Engineer: The target is a thioredoxin-like fold domain-containing protein from Eubacteriales.

Target sequence: MALFGFGKKKEESCGCTCSASAQCGCSCGSSSEQALVAVLGSGCKNCHTLWENMKQAAQELGLSEPVAYITDMEQIARSGVMSLPAVLVDGRVVSSGRVLSPADAAALLKKELG

Starting minibinder: DEIRELIDEADRRGPEAFREIVAELARRADDDRARRAARSAARLFDRNGGTEEAQRKLVRLMRNFLL

Predicted structure:
Amino acid sequence: MALFGFGKKKEESCGCTCSASAQCGCSCGSSSEQALVAVLGSGCKNCHTLWENMKQAAQELGLSEPVAYITDMEQIARSGVMSLPAVLVDGRVVSSGRVLSPADAAALLKKELG
Amino acid sequence: DEIRELIDEADRRGPEAFREIVAELARRADDDRARRAARSAARLFDRNGGTEEAQRKLVRLMRNFLL
């Protein structure tokens, strides 16, 4: 029984479920999904609005990946972000301390993913 | 208000007072979001060794998280 690398084998996917690269095995077939785009926020209205705008922008761009909404302060601290709300793309902080409009969110995703 | 004052005090008093002030914040908060953030900050402070750097980062994060 592998865990992943760090994936789990149960999903017929080559994927990882560890969030911190904790020594898990990866069994190929297909992969466990990790959120490519994540919004970090305190759960306030502005942070929720940013999350909705990011979801809308991702949909406009045709992304099939869900946009994660992370409100756990411990996870936010691990990302290194000191200003909220923030946006992570592929584990990188691409925006912090501002609420992006849907247009701004779409432009940001194009830039980071294009 | 009271949360802002406690966060400002934690910033001013330095690392040795940080845990006590954050515990007070967790006890006094009537908002579940603030209470959980304070408990997380205490855990993170301890995990990072209770250093001045950890205190400064967590004060800034709490200010942005709650305010």

Analyst: All structures and binding effects here are computed predictions, untested by experiment.

Engineer: The binder's A37 grazes target M73, its R47 pairs with target E74 near R78, and its F65 contacts target S42, M73, I76 and L84. How does A37→S + R47→E + F65→D affect the bound state?

Analyst: It is predicted to be destabilised, with no reliable pose. Carboxylates facing a hydrophobic patch and the target's acidic E74 are both plausible causes.

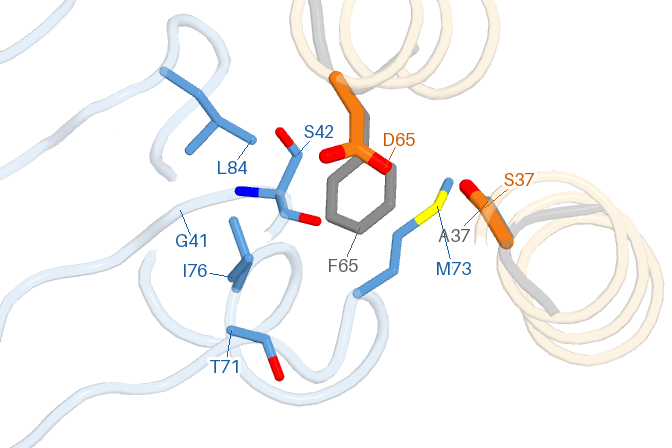
F65→D and A37→S overlaid on the earlier pose near target M73, I76 and L84, with old side chains gray, new ones orange and target residues blue. Dashes in these pictures mark polar contacts in a single prediction; a bond that most other predictions lack is treated as absent in the text.

Engineer: Binder L61 rests on target M73 and A77, while binder N64 hydrogen-bonds to the target's M82 backbone and touches S83. Does A37→E + L61→Q + N64→L impair binding?

Analyst: Yes, predicted binding is impaired, and the placement is uncertain. Polar groups probably suit the surface around target M73 poorly, and leucine's side chain cannot hydrogen-bond.

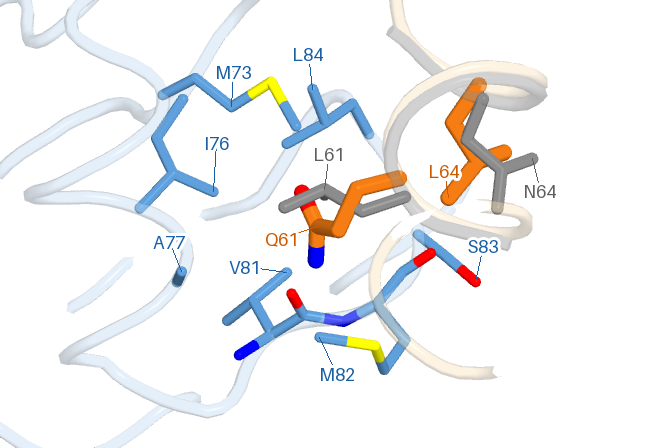
L61→Q and N64→L overlaid on the earlier pose, near target M73, A77 and M82.

Engineer: Binder N48 has no lasting target contact. What's the verdict on N48→E?

Analyst: Neutral. Predicted binding is about the same. Glutamate finds no steady partner either, which may be why. The starting design remains the current lead.

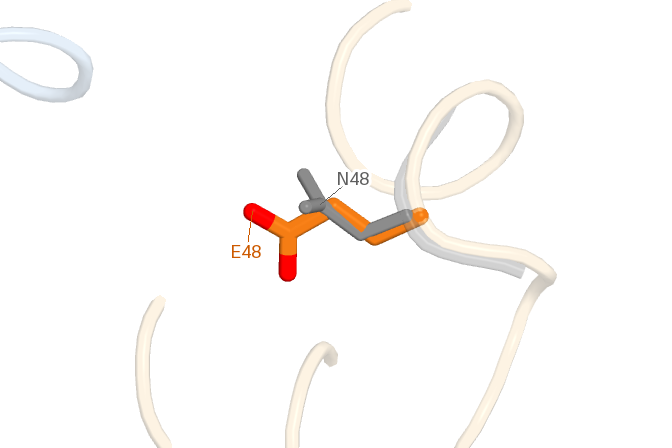
N48→E, with no target residue close enough to draw.

Engineer: Binder N64 bonds to the target's M82 backbone, and F65 covers the target's hydrophobic patch. What would you anticipate from N64→S + F65→G?

Analyst: A decline in predicted binding, without a dependable pose. Glycine likely leaves the patch uncovered and loosens the helix, while serine may be too short to keep the bond.

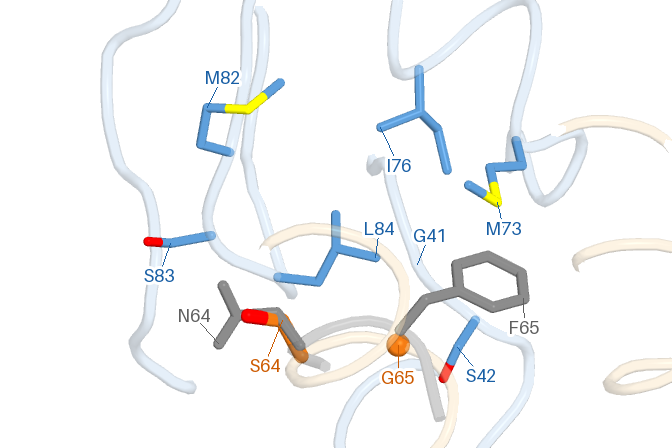
F65→G and N64→S overlaid on the earlier pose, near target M73, I76 and M82.

Engineer: Binder L44 lies against target E74, and binder N64 against target M82 and S83. Say whether L44→H + N64→W raises binding.

Analyst: It doesn't; it lowers predicted binding, and no clear arrangement emerges. Tryptophan may crowd the target loop, though histidine could also be responsible.

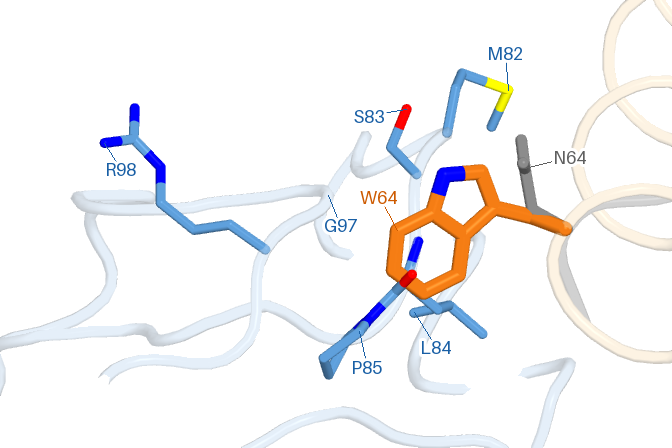
N64→W overlaid on the earlier pose, beside target M82, S83 and L84.

Engineer: How would you characterise the impact of L61→A alone, which shortens the side chain touching target M73 and A77?

Analyst: The modelled bound state is destabilised, and its geometry is uncertain. Alanine probably cannot fill the nonpolar space that leucine occupies against the target helix.

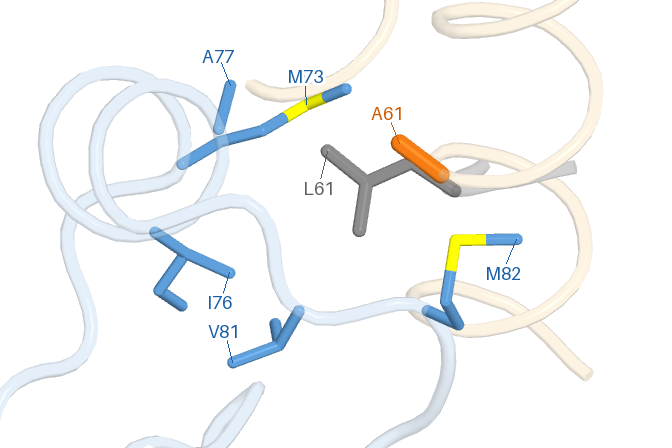
L61→A beside target M73, I76 and A77.

Engineer: Binder K57 only brushes target M82. Does K57→R impair binding?

Analyst: No; predicted binding is left intact. Arginine settles against target M82, but that apparently adds little, and the variant is set aside.

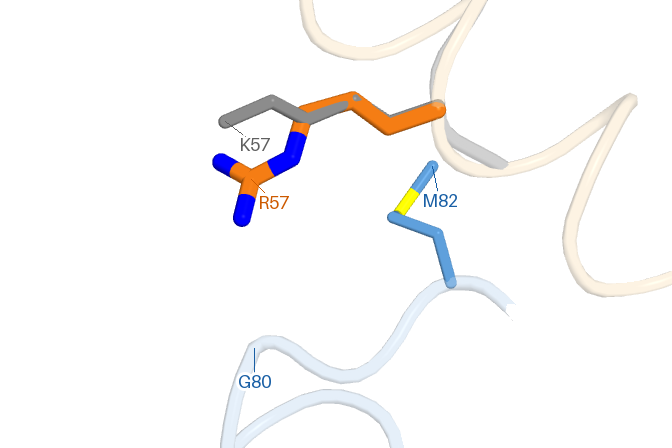
K57→R near target G80 and M82, with the old binder overlaid on the new pose.

Engineer: Binder A37 skims target M73, and binder M62 presses against it. What's the verdict on A37→D + M62→S?

Analyst: Unfavourable, with weaker predicted binding and no trustworthy pose. Both substitutions put polar groups around a methionine that likely prefers nonpolar neighbours.

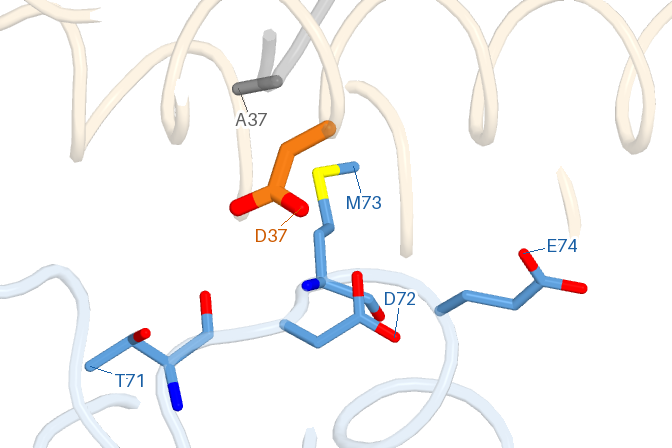
A37→D overlaid on the earlier pose, near target D72, M73 and E74.

Engineer: Binder S40 touches target M73, binder L44 touches target E74, and F65 meets target S42 and the hydrophobic patch. What would you expect from S40→A + L44→V + F65→Y?

Analyst: A predicted improvement, making this the current lead. A40 contacts target M73 and E74, and V44 meets target A77. Y65 keeps the ring's packing and trades a backbone hydrogen bond with target S42 for a bond to the target's T71 backbone. Binder A37 now sits against target M73, and binder L61 reaches target I76 and L84. Small side chains may let the helices nestle closer while tyrosine adds a polar anchor, but their contributions can't be separated.

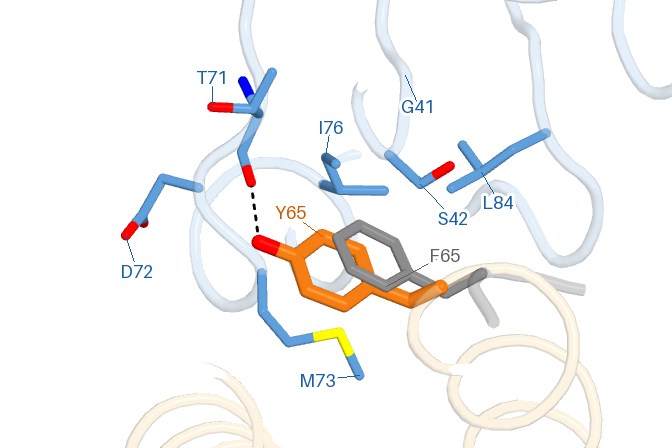
F65→Y among target S42, T71, M73, I76 and L84.

Engineer: Binder N64 still bonds to the target's M82 backbone. Say whether N64→Q raises binding.

Analyst: It doesn't; predicted binding is flat. Glutamine touches target S83 and bonds to the L84 backbone, while binder L61 loses target M73. It looks like an even exchange, and the current lead stays.

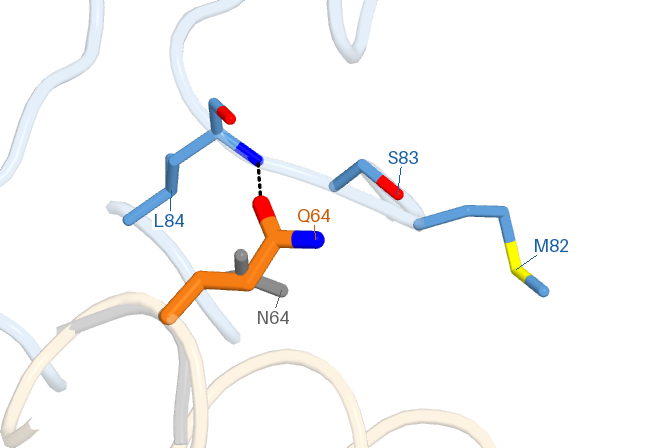
N64→Q beside target M82, S83 and L84.

Engineer: Binder A40 sits on target M73 and E74, and binder K57 now on target G80 and M82. How does A40→L + K57→L affect the bound state?

Analyst: It is strongly destabilised in the prediction, with no settled pose. Leucine may be too bulky at 40, and at 57 it removes a long, charged side chain. Either could matter.

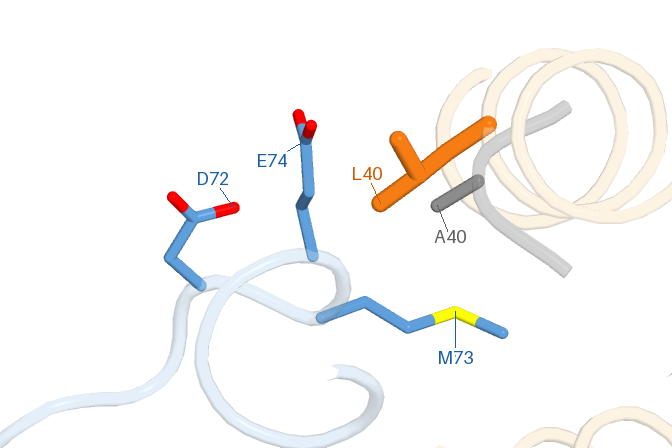
A40→L beside target D72, M73 and E74.

Engineer: With binder K57 on target G80 and M82, and binder N64 bonded to that methionine's backbone, does K57→R + N64→Q impair binding?

Analyst: No, it improves predicted binding and becomes the current lead. R57 keeps those contacts and hydrogen-bonds to the backbone of target A77 and V81. Q64 bonds to target S83 and the L84 backbone. Binder L61 shifts onto target S83, leaving M73, A77 and L84. Arginine's branched tip probably suits exposed carbonyls. Each substitution is neutral alone, though arginine's result comes from the starting design, so it may need Q64, the earlier substitutions, or both.

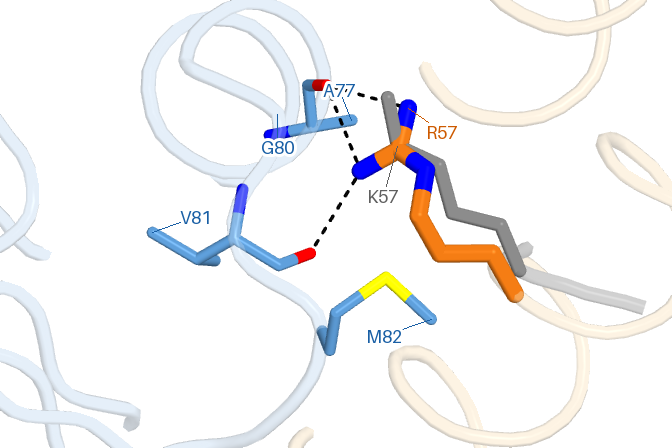
K57→R beside target A77, G80, V81 and M82.

Engineer: Binder R47 touches the like-charged target R78, binder R60 bonds to the target's M82 backbone, and L61 meets target S83. What would you anticipate from R47→N + R60→Y + L61→M?

Analyst: A steep decline in predicted binding, with the pose unresolved. Losing R60's bond or disturbing the fit at 61 may outweigh any relief of charge repulsion.

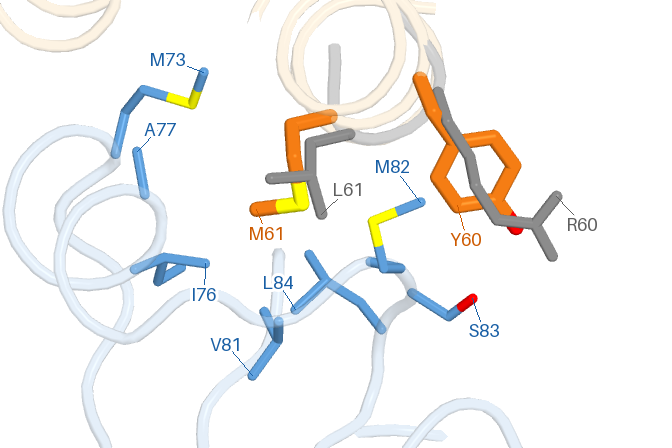
L61→M and R60→Y near target V81, M82 and S83.

Engineer: Binder R57 and R60 bond to the target backbone at A77, V81 and M82, while binder M62 now hardly reaches target M73. Say whether R57→M + R60→H + M62→A raises binding.

Analyst: It doesn't; predicted binding falls sharply. M57 touches target A77 and M82, H60 touches target M82, and A62 stays marginal. Binder V44 gains target E74, and L61 moves from target S83 to A77. The arginines' hydrogen bonds vanish, as does Q64's to target S83, suggesting that packing cannot replace them.

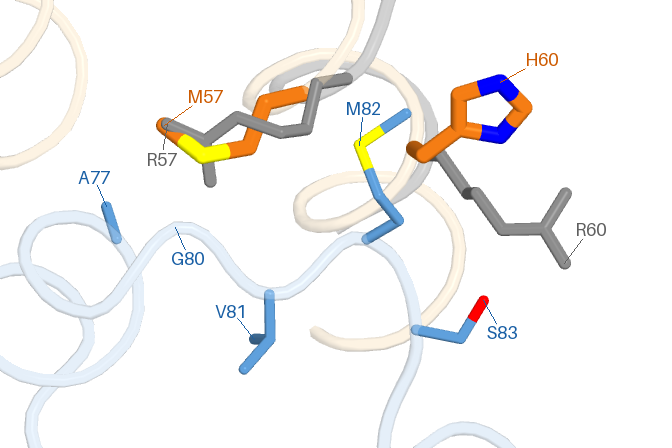
R57→M and R60→H near target A77, V81 and M82.

Engineer: Binder D1 sits in a loop without steady target contact. How would you characterise the impact of D1→S?

Analyst: The modelled bound state is greatly stabilised, and this variant becomes the current lead. Serine has no steady contact either, so the contacts don't explain the gain.

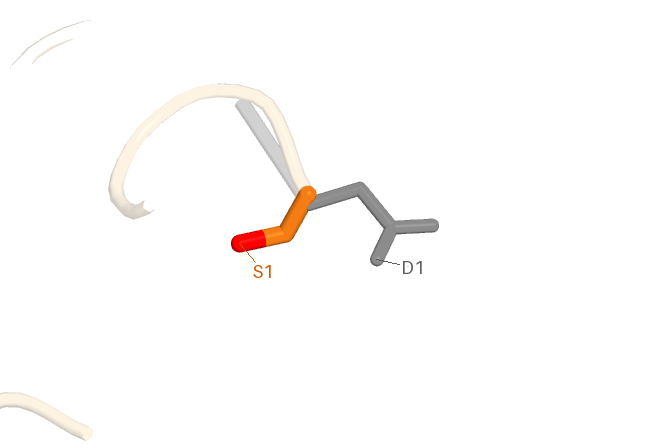
D1→S, with no target residue near enough to show.

Engineer: Binder R47 lies against target R78, and binder Q64 bonds to target S83 and L84. Does R47→M + Q64→K impair binding?

Analyst: Yes, predicted binding is impaired. M47 still touches target R78, and K64 and Y65 rest on target L84. However, glutamine's bonds disappear, along with R60's bond to target M82 and R57's packing against target V81. A looser hold on this loop is the likely cost.

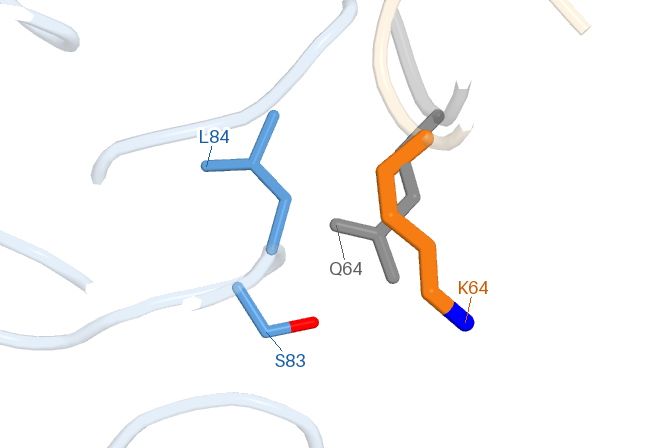
Q64→K beside target S83 and L84.

Engineer: Binder R43 forms a salt bridge with target E74, and R57 bonds to target A77 and V81. What's the verdict on R43→L + R57→K?

Analyst: Unfavourable, with much weaker predicted binding. L43 scarcely reaches target E74, and K57 only leans on target M82. Losing the salt bridge, the backbone bonds or both probably explains it.

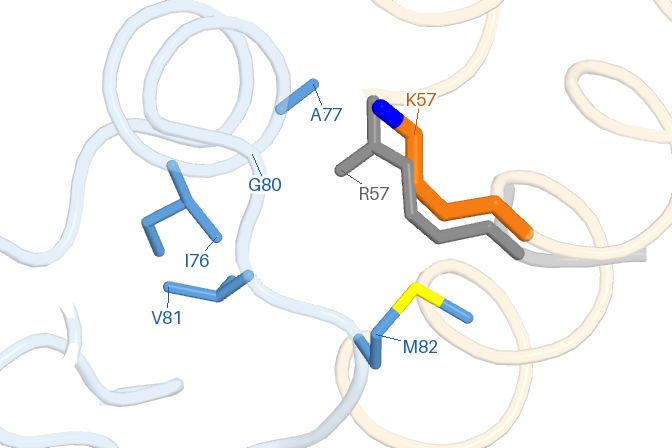
R57→K near target A77, G80, V81 and M82.

Engineer: Which design is best overall?

Analyst: The one carrying D1→S + S40→A + L44→V + K57→R + N64→Q + F65→Y. It has a confidently modelled interface and is predicted to bind far better than the start.

Final sequence: SEIRELIDEADRRGPEAFREIVAELARRADDDRARRAARAAARVFDRNGGTEEAQRRLVRLMRQYLL

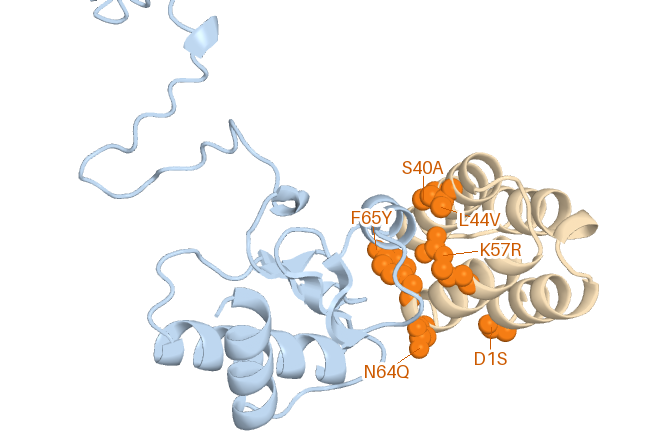
The final complex, with the target pale blue, the binder pale orange and side chains that differ from the start as orange spheres.

Engineer: What does this target want from a binder?

Analyst: The predictions favour nonpolar cover for the target helix at M73, I76 and A77. The binder supplies compact A37, A40 and V44, a full-sized leucine at 61, and Y65, which combines aromatic packing with a bond to target T71.

Around that patch, they favour long polar side chains. Binder R57, R60 and Q64 hydrogen-bond mostly to backbone, at target A77 and along the V81 to L84 loop, while binder R43 pairs with target E74. Serine at the binder's first position is also favoured, for unexplained reasons.

They disfavour trimming binder L61 to alanine. Less certainly, since these substitutions come in groups, they argue against acids at 37, bulk at 40, removing the ring at 65, and giving up the arginines at 43, 57 and 60 or the amide at 64.